User: The target is a bacterial four helix bundle protein, possibly one domain of a longer chain.

Target sequence: MMITQNANVKSQNMNLNPKTDLRYRSYLFSIEVIKFINTLPDKKVYWVIVDQLLRCATSIGANIVEAKSASSRKDFIKFYEIALKSANETKYWLALLRDATEADKSRIAVLLNEVEEISKMLGSSVITLKNKKF

Starting minibinder, 72 residues: MSRILRREKEFLEWLYENRGKFSKEQLEQKTKDYGAAVAFLRIFYAEQGDTASAKAADALLEIVAEMLRELQ

Predicted structure:
Amino acid sequence: MMITQNANVKSQNMNLNPKTDLRYRSYLFSIEVIKFINTLPDKKVYWVIVDQLLRCATSIGANIVEAKSASSRKDFIKFYEIALKSANETKYWLALLRDATEADKSRIAVLLNEVEEISKMLGSSVITLKNKKF
Amino acid sequence: MSRILRREKEFLEWLYENRGKFSKEQLEQKTKDYGAAVAFLRIFYAEQGDTASAKAADALLEIVAEMLRELQ
């Protein structure tokens, strides 16, 4: 359902591959974050960080979806910038888990690599959109 | 109800009890961020076939909607 909402804006040959469909990739990332959170001990030391991580991670995809409903290119860029900010916040909370807790560092590294790729795609899209004439 | 959703319920209860400690703008943003996360969890649990957790998420979203209306 959410995937088909982008069909009319970008290209006739739109690829629904996670490597090229940022909305779908962000959705899958959020699922992986939830799965990771489920592996953490149910202790108070984790829940403050986990709460922030969940909010930032799910916000990435939410803002990409909001961009689809944007009425102007300026608003579209704004939602992508918010998504980029959320991706950077997600990196911070993942790094805090890695450095300040006993959470599985190798699993965190996988998530950090993925959100880094998402942030690169978001940043590239913002730069491209800002450089085009309207 | 899932472990994640139980923690989110506890957070919402805390947020409501402590709402006087935040500015209206801060509280609105925190409530919206919470709502977005729980909305995602509702979809996640519905796709997993966990109807009980999905219904619990719906109940939390109703509280979020009421809190946002009070801030208007």

What is the site like?

Advisor: It is mostly helical, mixing nonpolar target residues such as I3, I34 and L54 with polar and charged ones such as D51, R55 and T58. All structures and outcomes here are predictions, with no affinity measurements behind them. Each variant carries edits to the binder and is compared with the running best.

User: What does F11Y do?

Advisor: F11, in helix 1, has no assignable contacts because the starting design lacks a reliable pose. The variant is predicted to bind better and becomes the running best. Y11 rests against target R55, and a ring with a polar tip may suit that charged neighbor.

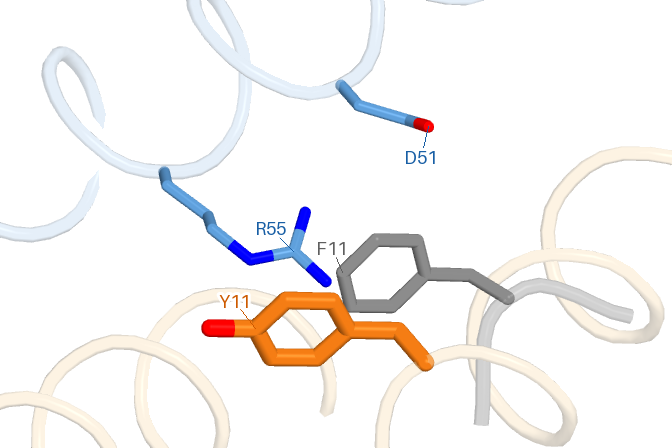
F11Y with target D51 and R55, showing the old side chain in gray, the new in orange and target residues in blue. In every panel, a dashed line is a polar contact in that particular model; some don't hold up in repeat predictions, and the text doesn't count them.

User: And E8I?

Advisor: E8, in helix 1, forms a salt bridge with target R55 while lying near the like-charged target D51. The variant is predicted to bind far worse and is dropped. No dependable pose remains, possibly because isoleucine offers those charges no polar partner.

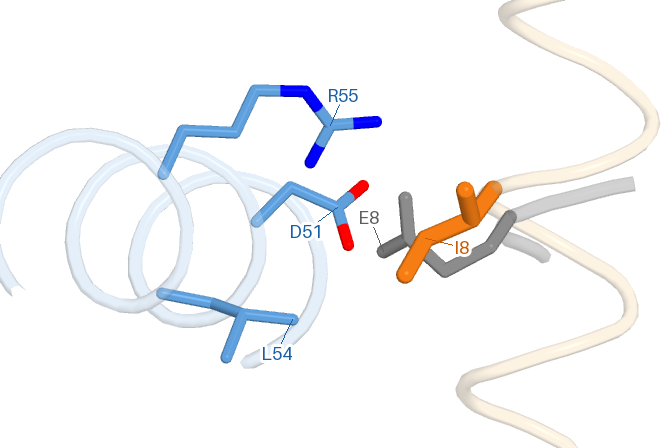
E8I, overlaid on the earlier design's pose, with target D51, L54 and R55.

User: What about K32H?

Advisor: K32, in helix 2, touches target I3 and pairs with the charge of target E66. Predicted binding is about the same, so lysine stays. Histidine keeps both partners, with a hydrogen bond apparently standing in for the salt bridge.

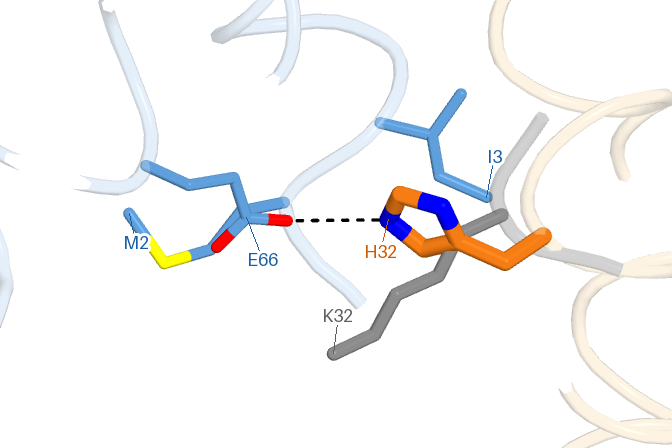
K32H with target M2, I3 and E66.

User: How does E8Q+I43S fare?

Advisor: E8 bridges to target R55, and I43, in helix 2, contacts target A7. The modelled interface holds level, and neither edit is kept. Q8 hydrogen-bonds to target D51 and touches target L54, while S43 hydrogen-bonds to target N8. New polar contacts may offset the lost bridge, though binder R3, Y11 and F44 also change contacts.

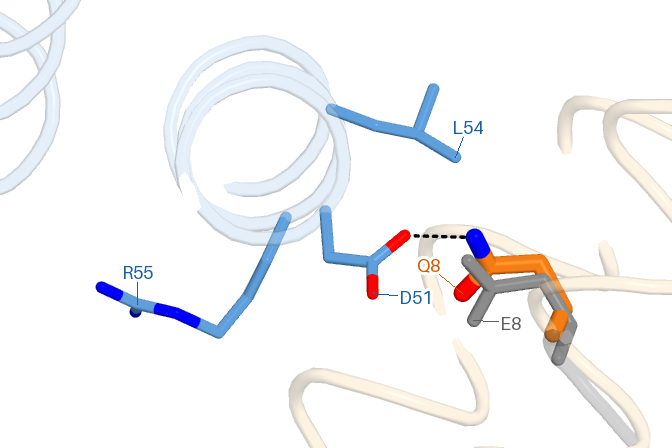
E8Q with target D51, L54 and R55.

User: What happens with F44Y?

Advisor: F44, in helix 2, lies against target I34, K35 and N38. The edit is predicted to boost binding and is carried forward. Y44 has the same neighbors, while binder R3 gains a hydrogen bond to the backbone of target I37 and binder A65 leaves target M1. Tyrosine plausibly suits this partly polar patch by keeping the ring and adding a hydroxyl.

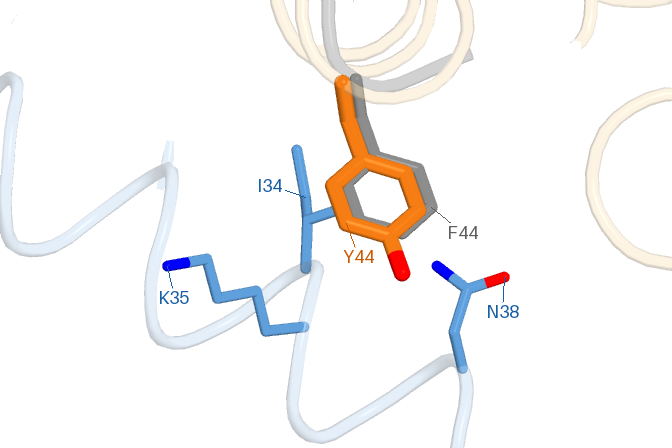
F44Y with target I34, K35 and N38.

User: And I4L+A54V?

Advisor: I4, in helix 1, meets target I37 and N38, whereas A54, in helix 3, has no persistent target contact. Predicted binding hardly moves, and the running best stands. L4 retains only target I37, and binder K32 and F40 pick up target I3 and A7, respectively. These modest shifts may balance out.

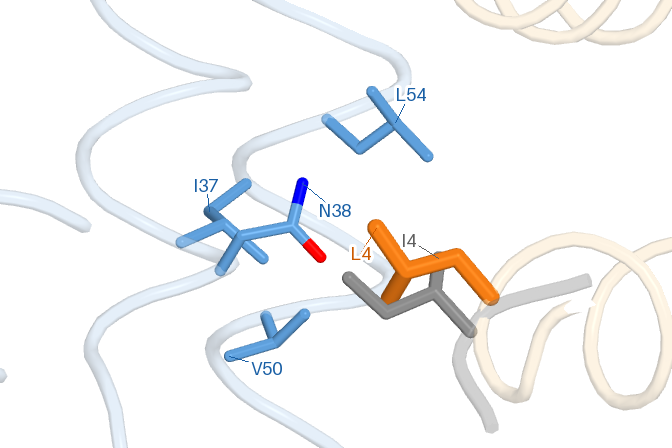
I4L with target I37, N38, V50 and L54.

User: What about G35F+A39M+Y44S?

Advisor: All three sit in helix 2. G35 and A39 make no lasting target contact, while Y44 covers target I34, K35 and N38. The modelled interface deteriorates sharply, and the variant is discarded. F35 reaches target I3, M39 grazes target I3 and N6, and S44 only brushes target I31 and I34. Losing the ring probably hurts, but the added bulk could too.

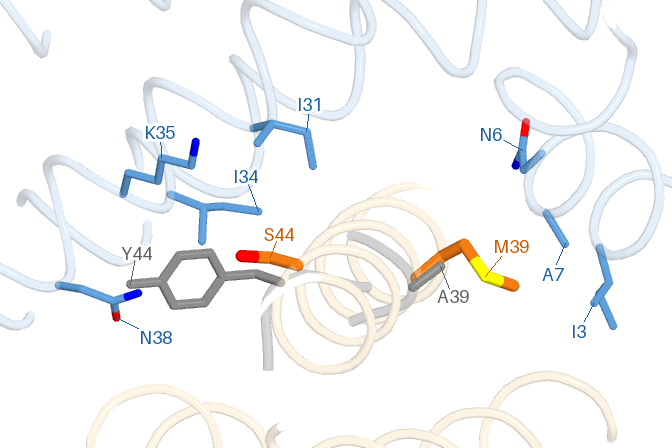
Y44S+A39M with target I3, N6, A7, I31, I34, K35 and N38.

User: What does A37I do?

Advisor: A37, in helix 2, nestles against target L54, and its backbone hydrogen-bonds to target T58. The edit is predicted to diminish binding greatly, so alanine stays. The variant cannot be placed reliably, which suggests that the helices approach too closely here for a larger, branched side chain.

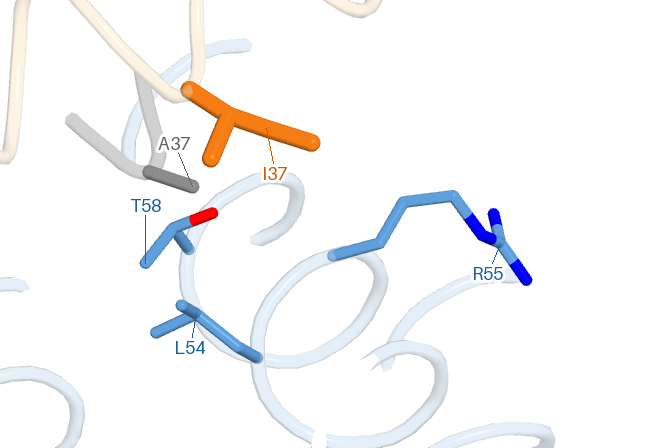
A37I, overlaid on the earlier design's pose, with target L54, R55 and T58.

User: How does Y34A+A54V+E62A fare?

Advisor: Y34, in helix 2, just skims target R55, and A54 and E62, in helix 3, have no regular target partner. This variant is predicted to bind far better and becomes the running best. None of the new side chains holds a target contact. However, binder R3 trades hydrogen bonds to the target backbone for a salt bridge with target D42, binder R7 settles against target D51 and binder E8 against target R55, while binder I4 loosens from target I37. Removing the tyrosine may let helix 1 seat better, but no single edit can be credited.

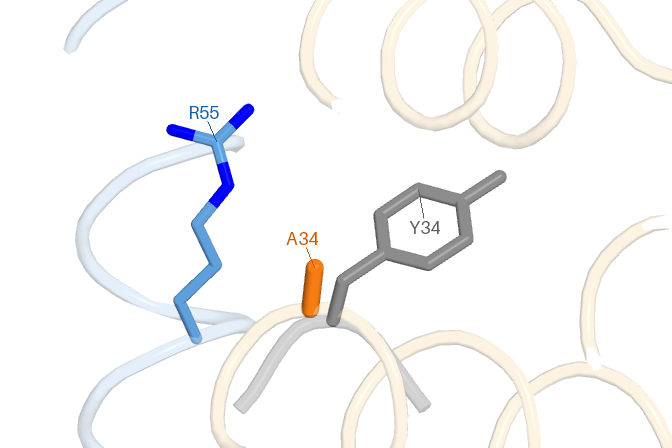
Y34A with target R55.

User: And K55A?

Advisor: K55, in helix 3, has no stable contact with the target. Predicted binding is essentially unchanged, and the edit is left out. Alanine makes none either, as expected for a position outside the interface.

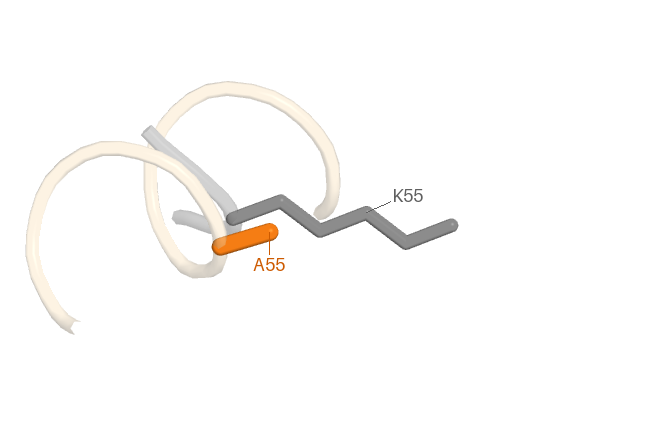
K55A, with no target residue near enough to draw.

User: What happens with I4L+S53N?

Advisor: I4 now only grazes target I37, N38 and L54, and S53, in helix 3, has no consistent target partner. The modelled interface improves, so both edits are kept. L4 sits against target I37, while N53 stays unengaged. Leucine may fit better in this background, but I4L+A54V brings no gain in the earlier one, and the contacts do not settle which edit matters.

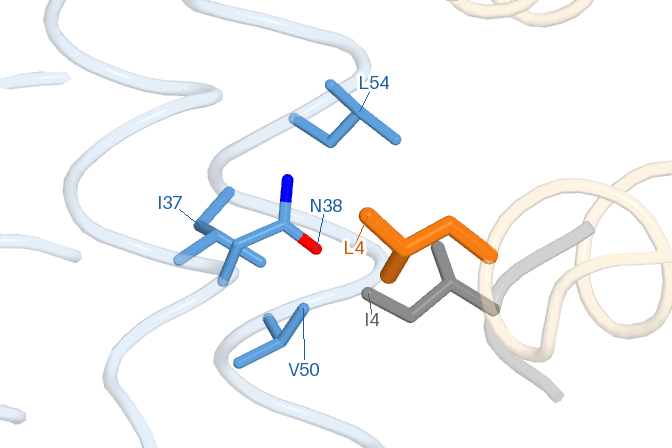
I4L with target I37, N38, V50 and L54.

User: What about R7N?

Advisor: R7, in helix 1, lies along target W47 and D51, forming a salt bridge with the latter. The variant is predicted to bind worse and is set aside. N7 touches and hydrogen-bonds to target D51 but misses target W47, so arginine's charge and reach both seem useful.

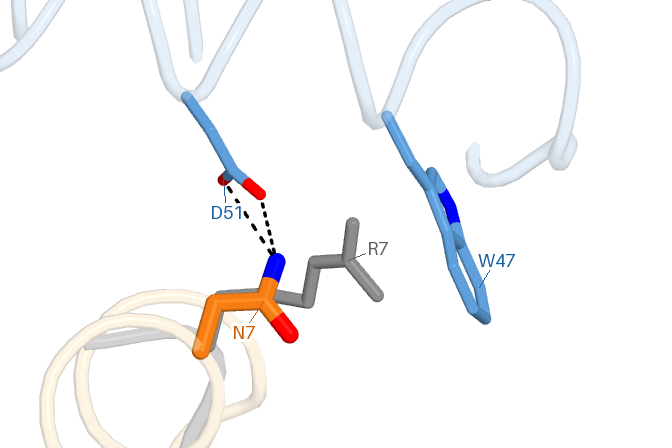
R7N with target W47 and D51.

User: And K32N+I43E?

Advisor: K32 now lightly touches target M2 and E66, while I43 fits against target A7, Y27 and I31. The pair is predicted to diminish binding severely and is not kept. N32 disengages, and E43 contacts target N6 instead. Binder A36 loses target T58 and binder Y44 loses target K35 and N38, though binder F40 and E47 gain contacts. A charge beside a largely nonpolar patch is a plausible cause, but neither edit is tested alone.

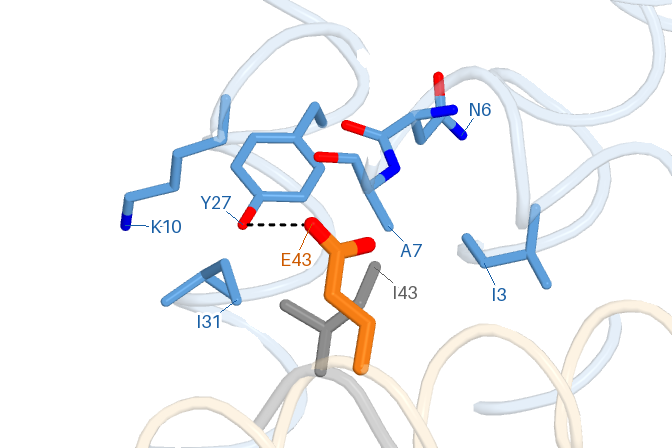
I43E with target I3, N6, A7, K10, Y27 and I31.

User: How does K32R+F40V+I43S fare?

Advisor: K32 and I43 start with those same contacts, and F40, in helix 2, rests on target Y27, S30 and T58. Predicted binding stays about level, leaving the running best in place. R32 touches target I3 and forms a salt bridge with target E66, V40 meets target S30, I34 and T58, and S43 hydrogen-bonds to target Y27 and the backbone of target A7. These bonds may compensate for the smaller side chains and for binder Y44 losing target K35 and N38.

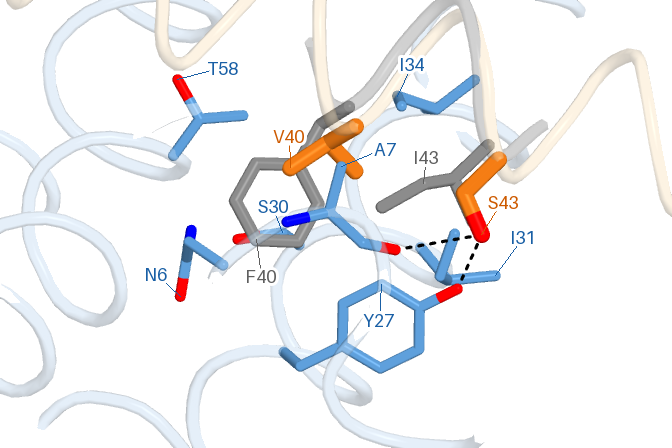
F40V+I43S with target N6, A7, Y27, S30, I31, I34 and T58.

User: What does F40W do?

Advisor: F40 contacts target Y27, S30 and T58. The modelled interface deteriorates, so phenylalanine stays. W40 keeps those partners, adds target G61 and hydrogen-bonds to the backbone of target T58. Yet binder I43 loses target I31 and binder Y44 loses target N38, suggesting that the larger ring displaces its neighbors.

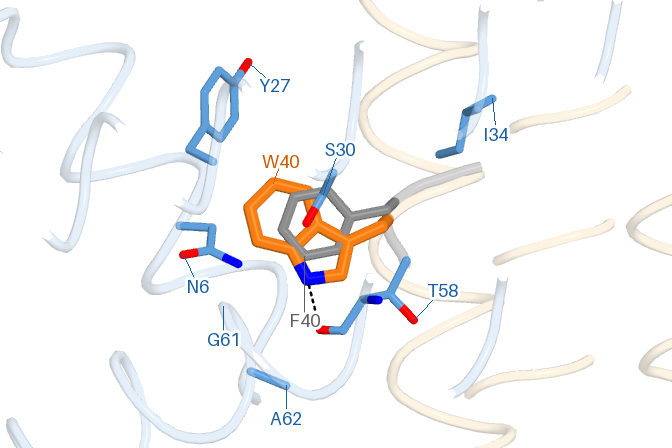
F40W with target N6, Y27, S30, I34, T58, G61 and A62.

User: And R3E?

Advisor: R3, in helix 1, lies against target D42 in a salt bridge. The variant is predicted to bind about as well, and arginine is retained. E3 puts like charges together at no evident cost, perhaps because target D42 is in a loop where water can screen them.

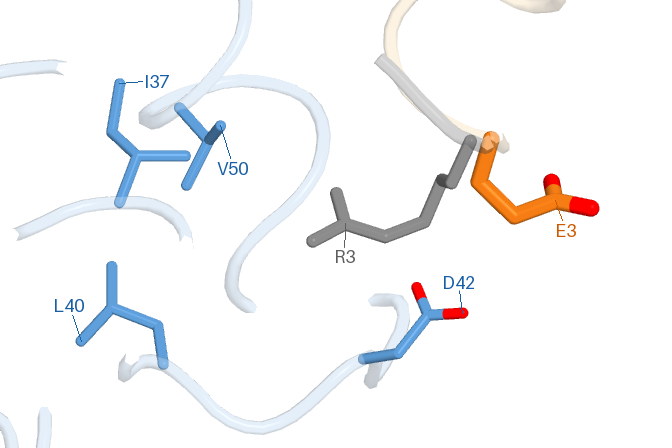
R3E with target I37, L40, D42 and V50.

User: Which design is best overall?

Advisor: The one carrying I4L+F11Y+Y34A+F44Y+S53N+A54V+E62A. It is predicted to bind far better than the start, with a confidently modelled interface.

Final sequence: MSRLLRREKEYLEWLYENRGKFSKEQLEQKTKDAGAAVAFLRIYYAEQGDTANVKAADALLAIVAEMLRELQ

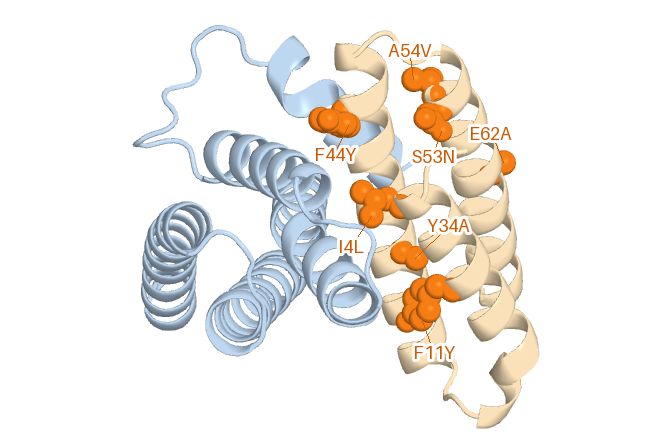
The final complex, with the target in pale blue, the binder in pale orange and side chains that differ from the start as orange spheres.

User: What does this target want from a binder?

Advisor: On binder helix 1, the predictions favor complementary charges: arginine at 7 for target D51 and W47, and glutamate at 8 for target R55, with glutamine tolerated in one combination. Tyrosine at 11 also meets target R55, and leucine at 4 meets target I37. The charge at binder position 3 matters little.

On binder helix 2, they favor alanine at 37 against target L54 and T58, phenylalanine at 40 and isoleucine at 43 around target Y27, and tyrosine at 44 over target I34, K35 and N38. A small residue at 34 may help, and 32 accepts histidine. Binder D33, L41 and L61 also make contacts but are untested.

The predictions argue against isoleucine at 8 or 37, a short neutral residue at 7 and tryptophan at 40. Less certainly, since those edits come in combinations, they also disfavor a negative charge at 43 and losing the ring at 44.